The starting design, a 63-residue minibinder, lay with its second and fourth helices against a mostly helical surface of its target, a DUF2538 domain-containing protein from Macrococcus.

Target sequence: MATRKTYERYEHIKHMFDKLDEIITSPGDLSHKRKDFYYLDEYHQQNYEALLIYYSDASQNPLMDGACYILGIPAIFKKLNIFDHEVPLDFVFDDESLSQTFTSLDVFDQYLIAAVLEVSNIQIFTPSGYAMGMTHWDMKHMQLFWQYTAILKLH

Starting design: SAIEYIIKNYDLTEKEIKTLKKVSKILSGSQKEKFKKLFEKKELTGQVFQDVMALVASAKRNQ

The predicted pose of the binder on its target:
């Protein structure tokens, strides 16, 4: 049992240490601009920054940067398993349908993710997640969406 | 300690051990406790790895 789990986890362990070394040796300049962003809490910020490091070059790609911000939302982040996905938004789909992980999210978080996909010309809802969100989001979700759009424009 | 637990359960290279020591140096006392507990879990799931990454990124930001 321990030997099999060690074998299965060894590739993940090596990958983890490579990423930790990257964090430690990086110049750390990415966090300066992001310090002033709107976050739900400290964990949202921590999760967002971790995703930006895990997905190489995400901080330099506005679509990936914004996606990491939304996926860092704690209710979403706790349901992700980054070992399962090379692309952060791939968790939304299971084969040709919406994944159970995605459909298990609060519907207003689903609309945020859907709006992120729509920026990349991927539609999963009719009416669109943007349209449903703009008419139903509370102020916290609106602030998350506004910050997301600001991230897209900072590049 | 987290370093002793990780070394006991994984065959780490000298480089990986050096990385663990670097991480330990930037963690606060409370962050060291959280770090140790994450590695004491019997399964290193993707969620555990996500939490480790988030913790270390937070510690790096606060330097």
């Amino acid at each position: 049992m321990a030997t099999r789990k060690t074998y299965e986890r060894y590739e993940h362990i090596k990958h983890m240490f490579d990423k930790l070394d990257e964090i430690i040796t990086s110049p750390g300049d990415l966090s300066h601009k992001r310090k002033d962003f709107y976050y739900l809490d400290e964990y949202h910020q921590q999760n967002y920054e971790a995703l930006l490091i895990y997905y190489s070059d995400a901080s330099q790609n506005p679509l990936m940067d914004g996606a990491c911000y939304i996926l860092g939302i704690p209710a979403i982040f706790k349901k992700l398993n980054i070992f399962d996905h090379e692309v952060p938004l791939d968790f939304v789909f299971d084969d040709e349908s919406l994944s159970q992980t995605f459909t298990s999210l609060d519907v207003f978080d689903q609309y945020l993710i859907a709006a992120v996909l729509e920026v990349s010309n991927i539609q999963i809802f009719t009416p669109s997640g943007y349209a449903m969100g703009m008419t139903h989001w509370d102020m916290k979700h609106m602030q998350l969406f506004w910050q997301y759009t600001a991230i897209l424009k900072l590049h | 300690s987290a370093i002793e637990y990780i070394i006991k359960n994984y065959d780490l290279t000298e480089k990986e051990i050096k990385t663990l020591k670097k991480v330990s140096k930037i963690l606060s006392g409370s962050q060291k406790e959280k770090f140790k507990k994450l590695f004491e879990k019997k399964e290193l799931t993707g969620q555990v790895f996500q939490d480790v990454m988030a913790l270390v990124a937070s510690a790096k930001r606060n330097q």

The binder's second helix covered the target's Phe17, Leu20, Asp21 and Ile24, while its fourth ran from the target's Phe77 and Ile82, past Ile23, to Gln46 and Glu49. Nothing was measured in the laboratory: structures were computed, and outcomes were judged by how a prediction model scored the interface. Each trial swapped one binder residue in the best design so far, called the parent sequence.

The first trial put alanine in place of Phe39, which rested on the target's Met16 from the third helix. Predicted binding was about the same, and the parent sequence stayed. Alanine made no steady contact with the target, suggesting that the ring's contribution had been dispensable.

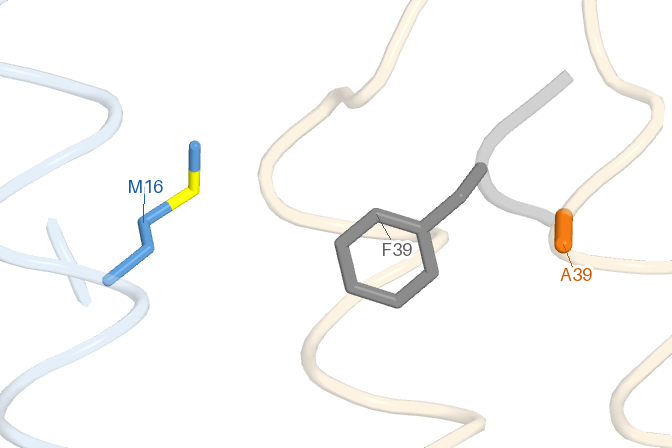
Alanine in place of Phe39 near the target's Met16, with the old side chain gray, the new one orange and target residues blue. Dashes in these pictures mark polar contacts in a single prediction; the text follows the consensus of the predictions, so the two can differ.

Next came arginine in place of Gln31, a third-helix residue with no steady target contact. The variant was a better predicted binder and became the parent sequence. Arginine made no lasting contact either. Elsewhere, the binder's Lys15 gained a salt bridge to the target's Asp18, but this and the other new contacts had also appeared in the first trial, so they did not explain the gain.

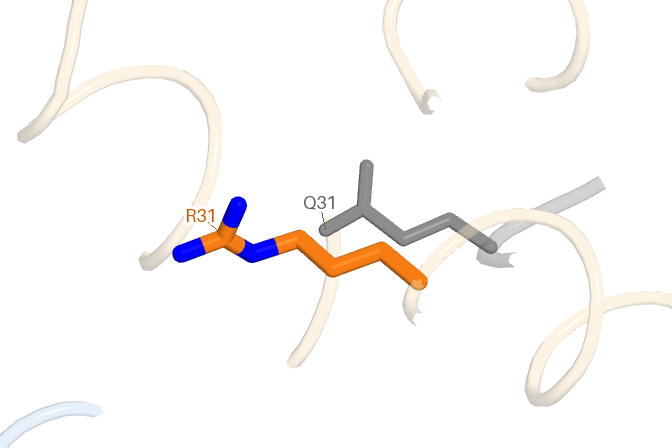
Arginine in place of Gln31, with no target residue close enough to be drawn.

The third trial placed phenylalanine in place of Lys15, the second-helix residue now paired with the target's Asp18. This swap was expected to help and was carried forward. The ring gave up the salt bridge and lay against the target's Asp21. An exposed ion pair is often worth little in water, and covering more surface may have counted for more.

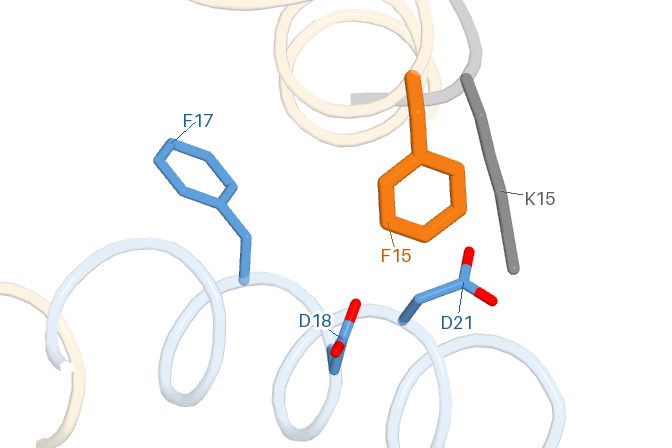
Phenylalanine in place of Lys15, with the target's Phe17, Asp18 and Asp21.

Methionine was then tried in place of Gln50, which reached from the fourth helix to touch the target's Phe77, Leu80 and Ile82 and hydrogen-bond to the backbone of Phe77 and Ile82. By the model, the variant was far less likely to bind. Methionine fitted against the target's Leu51, Phe77 and Ile82 but made neither hydrogen bond. Despite its hydrophobic lining, this site seemed to need a polar partner for its backbone.

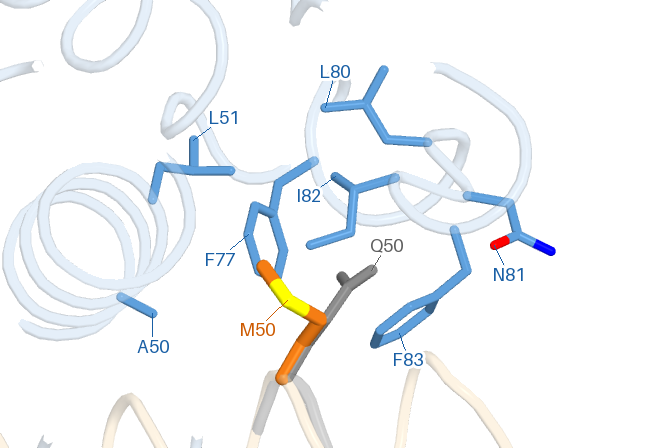
Methionine in place of Gln50, with target residues including Leu51, Phe77 and Ile82.

In the fifth trial, glutamine stood in place of the binder's Leu20, a second-helix residue in contact with the target's Phe17. The result was far inferior by the score. The model could not place the binder with confidence, leaving no new contacts to read. A polar amide probably suited this hydrophobic spot poorly, and may also have unsettled the binder's own packing.

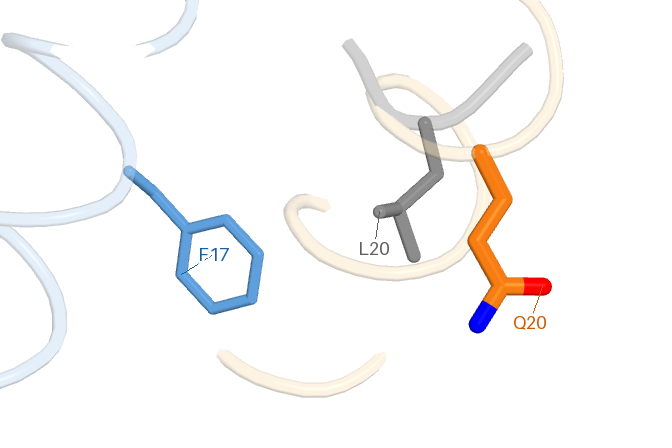
Glutamine in place of the binder's Leu20, beside the target's Phe17.

Valine in place of Thr19 altered the neighboring position, which touched the target's Phe17, Leu20 and Asp21. The prediction hardly moved, and the parent sequence kept threonine. Valine, nearly identical in shape, met the same residues, so shape apparently mattered more here than the hydroxyl group.

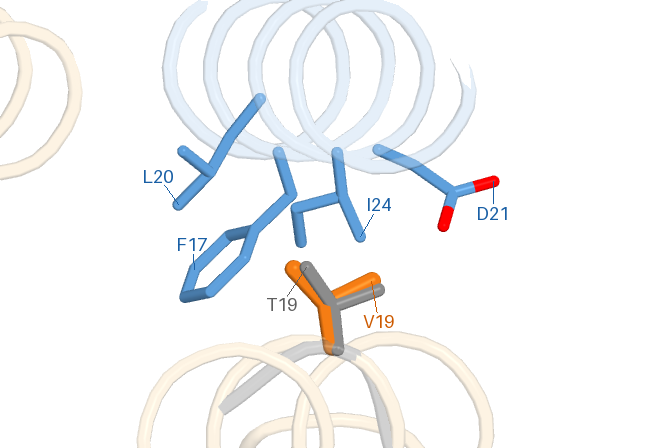
Valine in place of Thr19, with the target's Phe17, Leu20, Asp21 and Ile24.

The seventh trial introduced proline in place of Ala54, which sat within the fourth helix against the target's Gln46. It was expected to hurt badly. Proline touched the target's Asn47, Ala50 and Phe77 as well as Gln46, while the binder's Gln47 lost its hold on the target's Lys78. The extra bulk may have crowded a close fit, and proline also lacks the backbone hydrogen that a helix needs.

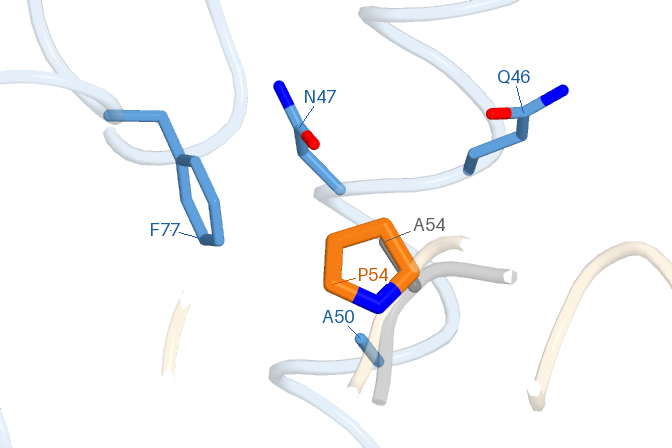
Proline in place of Ala54, with the target's Gln46, Asn47, Ala50 and Phe77.

Serine in place of Gly46 followed, early in the fourth helix, where glycine only grazed the target's Met16, Asn81 and Phe83. The model judged this variant more likely to bind, and it became the parent sequence. Serine settled against Asn81 and Phe83, and the binder's Met53 picked up contact with the target's Lys19. A small side chain plausibly filled a gap and made the backbone less flexible.

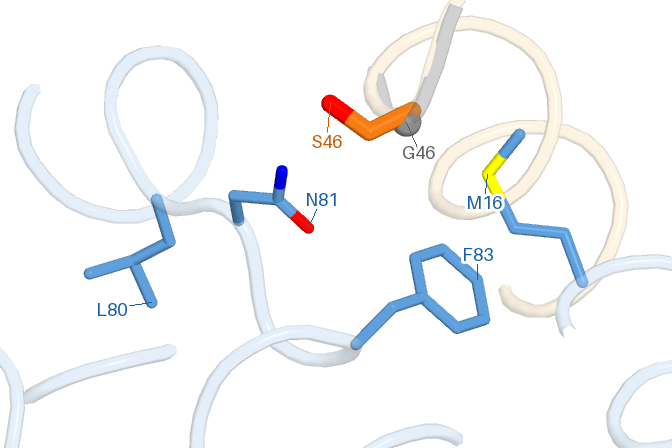
Serine in place of Gly46, with the target's Met16, Leu80, Asn81 and Phe83.

With Ser46 present, the ninth trial returned to proline in place of Ala54, whose partner was still the target's Gln46. The outcome was a much poorer predicted binder. Proline made the same contacts as before, and the binder's Met53 came away from the target's Lys19 and Leu20, consistent with a disturbed seating of the helix.

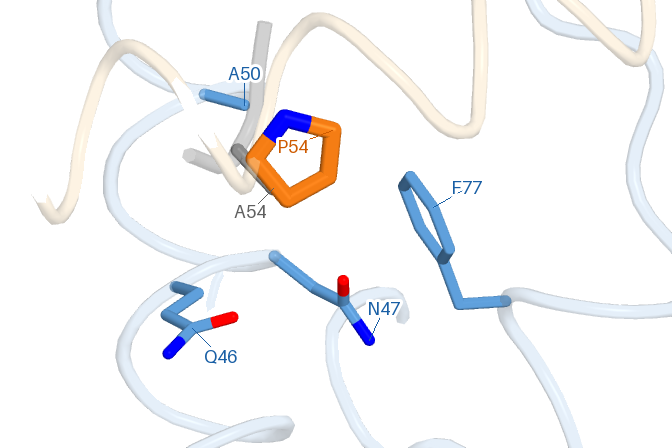
Proline in place of Ala54 in the Ser46 design, with the target's Gln46, Asn47, Ala50 and Phe77.

Leucine was next set in place of Ala57, one turn along, which faced the target's Glu49 and Ala50. This design was expected to be a far weaker binder. Leucine additionally reached the target's Ile23 and Ile53, but the binder's Phe49 and Met53 both lost the target's Leu20. The larger side chain probably propped the helix away, gaining local contacts at the expense of central ones.

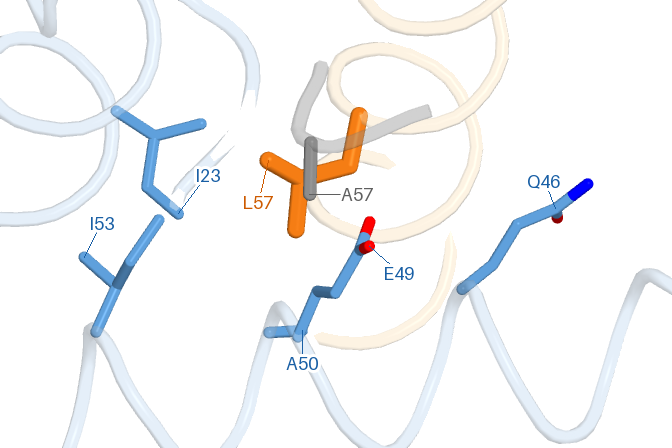
Leucine in place of Ala57, with the target's Ile23, Gln46, Glu49, Ala50 and Ile53.

The eleventh trial used methionine in place of Leu44, a residue in the loop before the fourth helix that leaned on the target's Phe17. The variant was inferior by the score. Methionine kept Phe17 and added the target's Ile13, so the contacts offered no explanation, though its greater flexibility may have carried a cost.

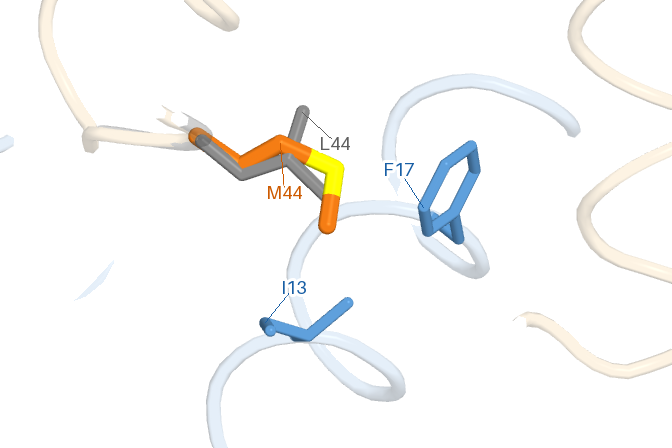
Methionine in place of Leu44, with the target's Ile13 and Phe17.

Valine in place of Ala54 brought a branched side chain to the position opposite the target's Gln46. The model rated binding much less likely. Valine met the target's Phe77 instead, the binder's Ser46 left the target's Phe83, and the binder's Met53 slid from the target's Lys19 and Leu20 toward Ala50 and Ile82. Together with the proline trials, this suggested little room for anything larger than alanine.

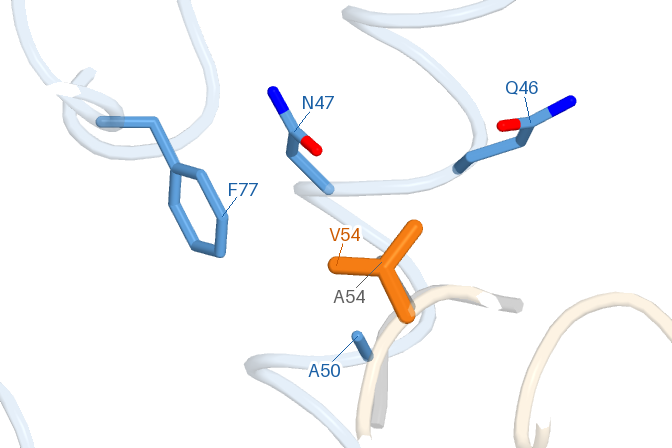
Valine in place of Ala54, with the target's Gln46, Asn47, Ala50 and Phe77.

The thirteenth trial put leucine in place of Ser46, which nestled against the target's Asn81 and Phe83. The swap was expected to hurt severely. Leucine retained both partners, but the binder's Leu44, Phe49 and Met53 lost the target's Phe17, Leu20 and Lys19, respectively. The space that glycine had apparently underfilled seemed too small for leucine.

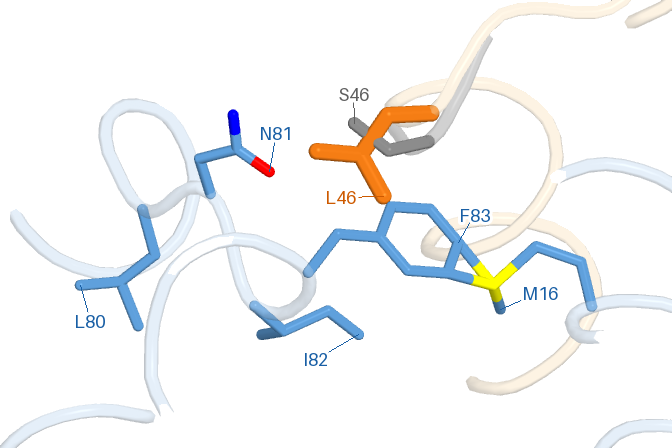
Leucine in place of Ser46, with target residues including Met16, Asn81 and Phe83.

Isoleucine then went in place of Lys22, which formed a salt bridge from the second helix to the target's Asp21 and lay along its Ile24. This gave a far poorer predicted binder, with no reliable placement on the target. Lysine offered both a charge for the aspartate and a carbon chain for the hydrophobic neighbor, and losing that combination was the likely cause.

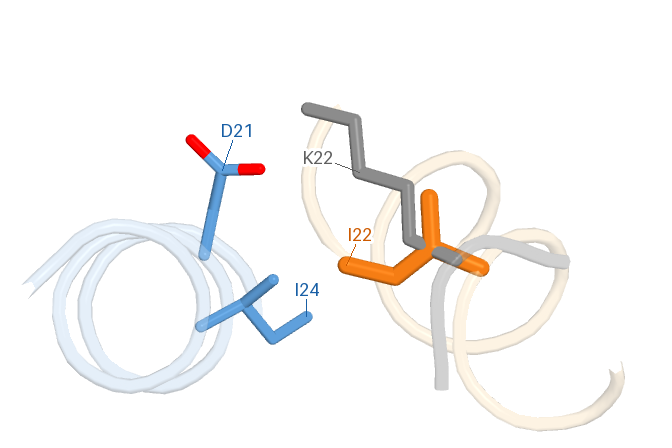
Isoleucine in place of Lys22, laid onto the parent's pose, with the target's Asp21 and Ile24.

The fifteenth trial tested asparagine in place of Met53, which extended from the fourth helix among the target's Lys19, Leu20, Ile23, Tyr54 and Phe83. By the score, the variant was greatly inferior. No dependable model of the complex emerged. Short, polar asparagine presumably could not fill the largely hydrophobic hollow that methionine had occupied.

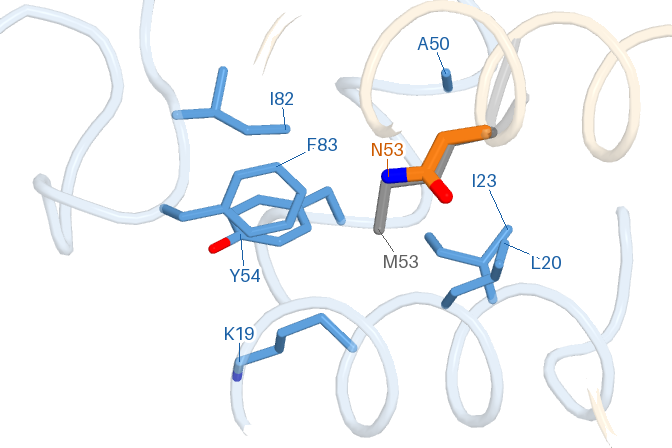
Asparagine in place of Met53, laid onto the parent's pose, with target residues including Lys19, Leu20, Ile23, Tyr54 and Phe83.

Tyrosine in place of Arg61 changed the far end of the fourth helix, where arginine touched the target's Gln45 and made a salt bridge with its Glu49. The design was expected to be a weaker binder. Tyrosine rested on the target's Leu30 and Glu49, but this packing apparently did not make up for the lost charge pairing.

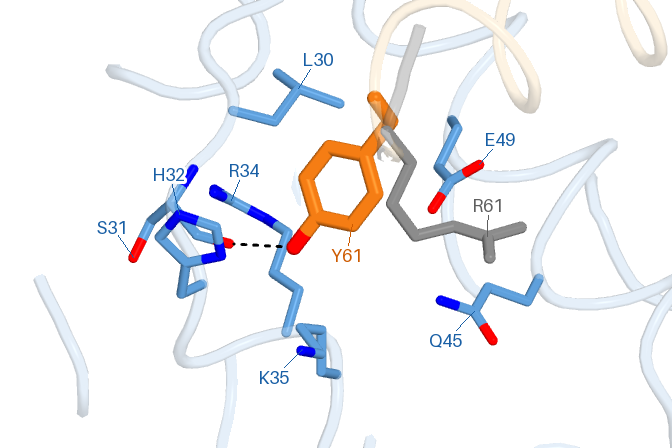
Tyrosine in place of Arg61, with target residues including Leu30, Gln45 and Glu49.

The seventeenth trial put tyrosine in place of Gln50, which still touched the target's Phe77 and Ile82 and hydrogen-bonded to their backbone. Binding became far less likely, by the model, and the binder's position was left uncertain. Like methionine, tyrosine lacks glutamine's amide, which probably explained both results, and its bulky ring may have added a clash.

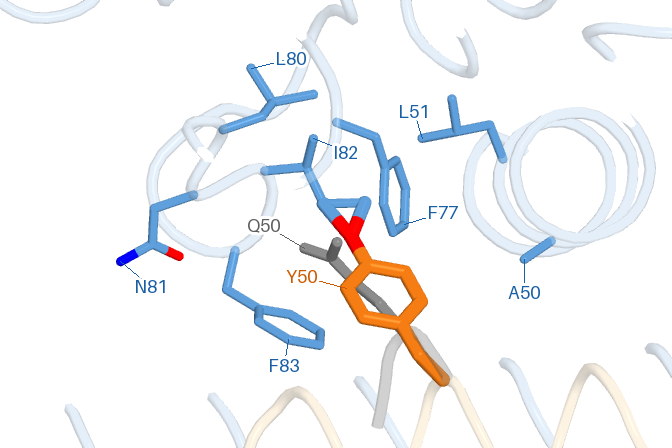
Tyrosine in place of Gln50, with target residues including Phe77, Leu80 and Ile82.

The best design overall carried arginine in place of Gln31, phenylalanine in place of Lys15 and serine in place of Gly46. It was a far better predicted binder than the starting design, and its interface was modelled with confidence.

Final design: SAIEYIIKNYDLTEFEIKTLKKVSKILSGSRKEKFKKLFEKKELTSQVFQDVMALVASAKRNQ

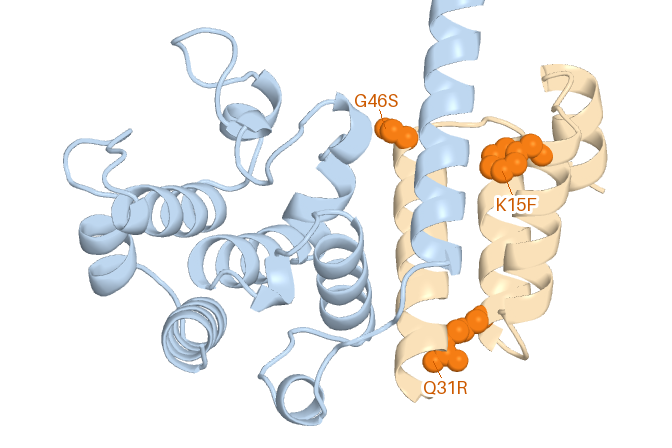
The whole final complex, with the target pale blue, the binder pale orange and the side chains that differ from the start as orange spheres.

For this target, the predictions favored hydrophobic cover for the stripe formed by its Phe17, Leu20 and Ile23, notably from the binder's Leu20, Leu44 and Met53, with Phe49 alongside. Around this they favored specific polar partners: the binder's Gln50 for the backbone of the target's Phe77 and Ile82, Lys22 for the target's Asp21, and Arg61 for the target's Glu49. Where the fourth helix lay close, they favored small side chains, with serine at binder position 46 and alanine at 54 and 57. Phenylalanine at 15 and arginine at 31 were also preferred, the latter for no evident reason, while positions 19 and 39 tolerated the swaps tried. The changes to avoid, by these predictions, were polar residues in the hydrophobic center, loss of the Gln50 amide or of the charges at 22 and 61, and bulk or proline along the close-fitting face, even when it added contacts.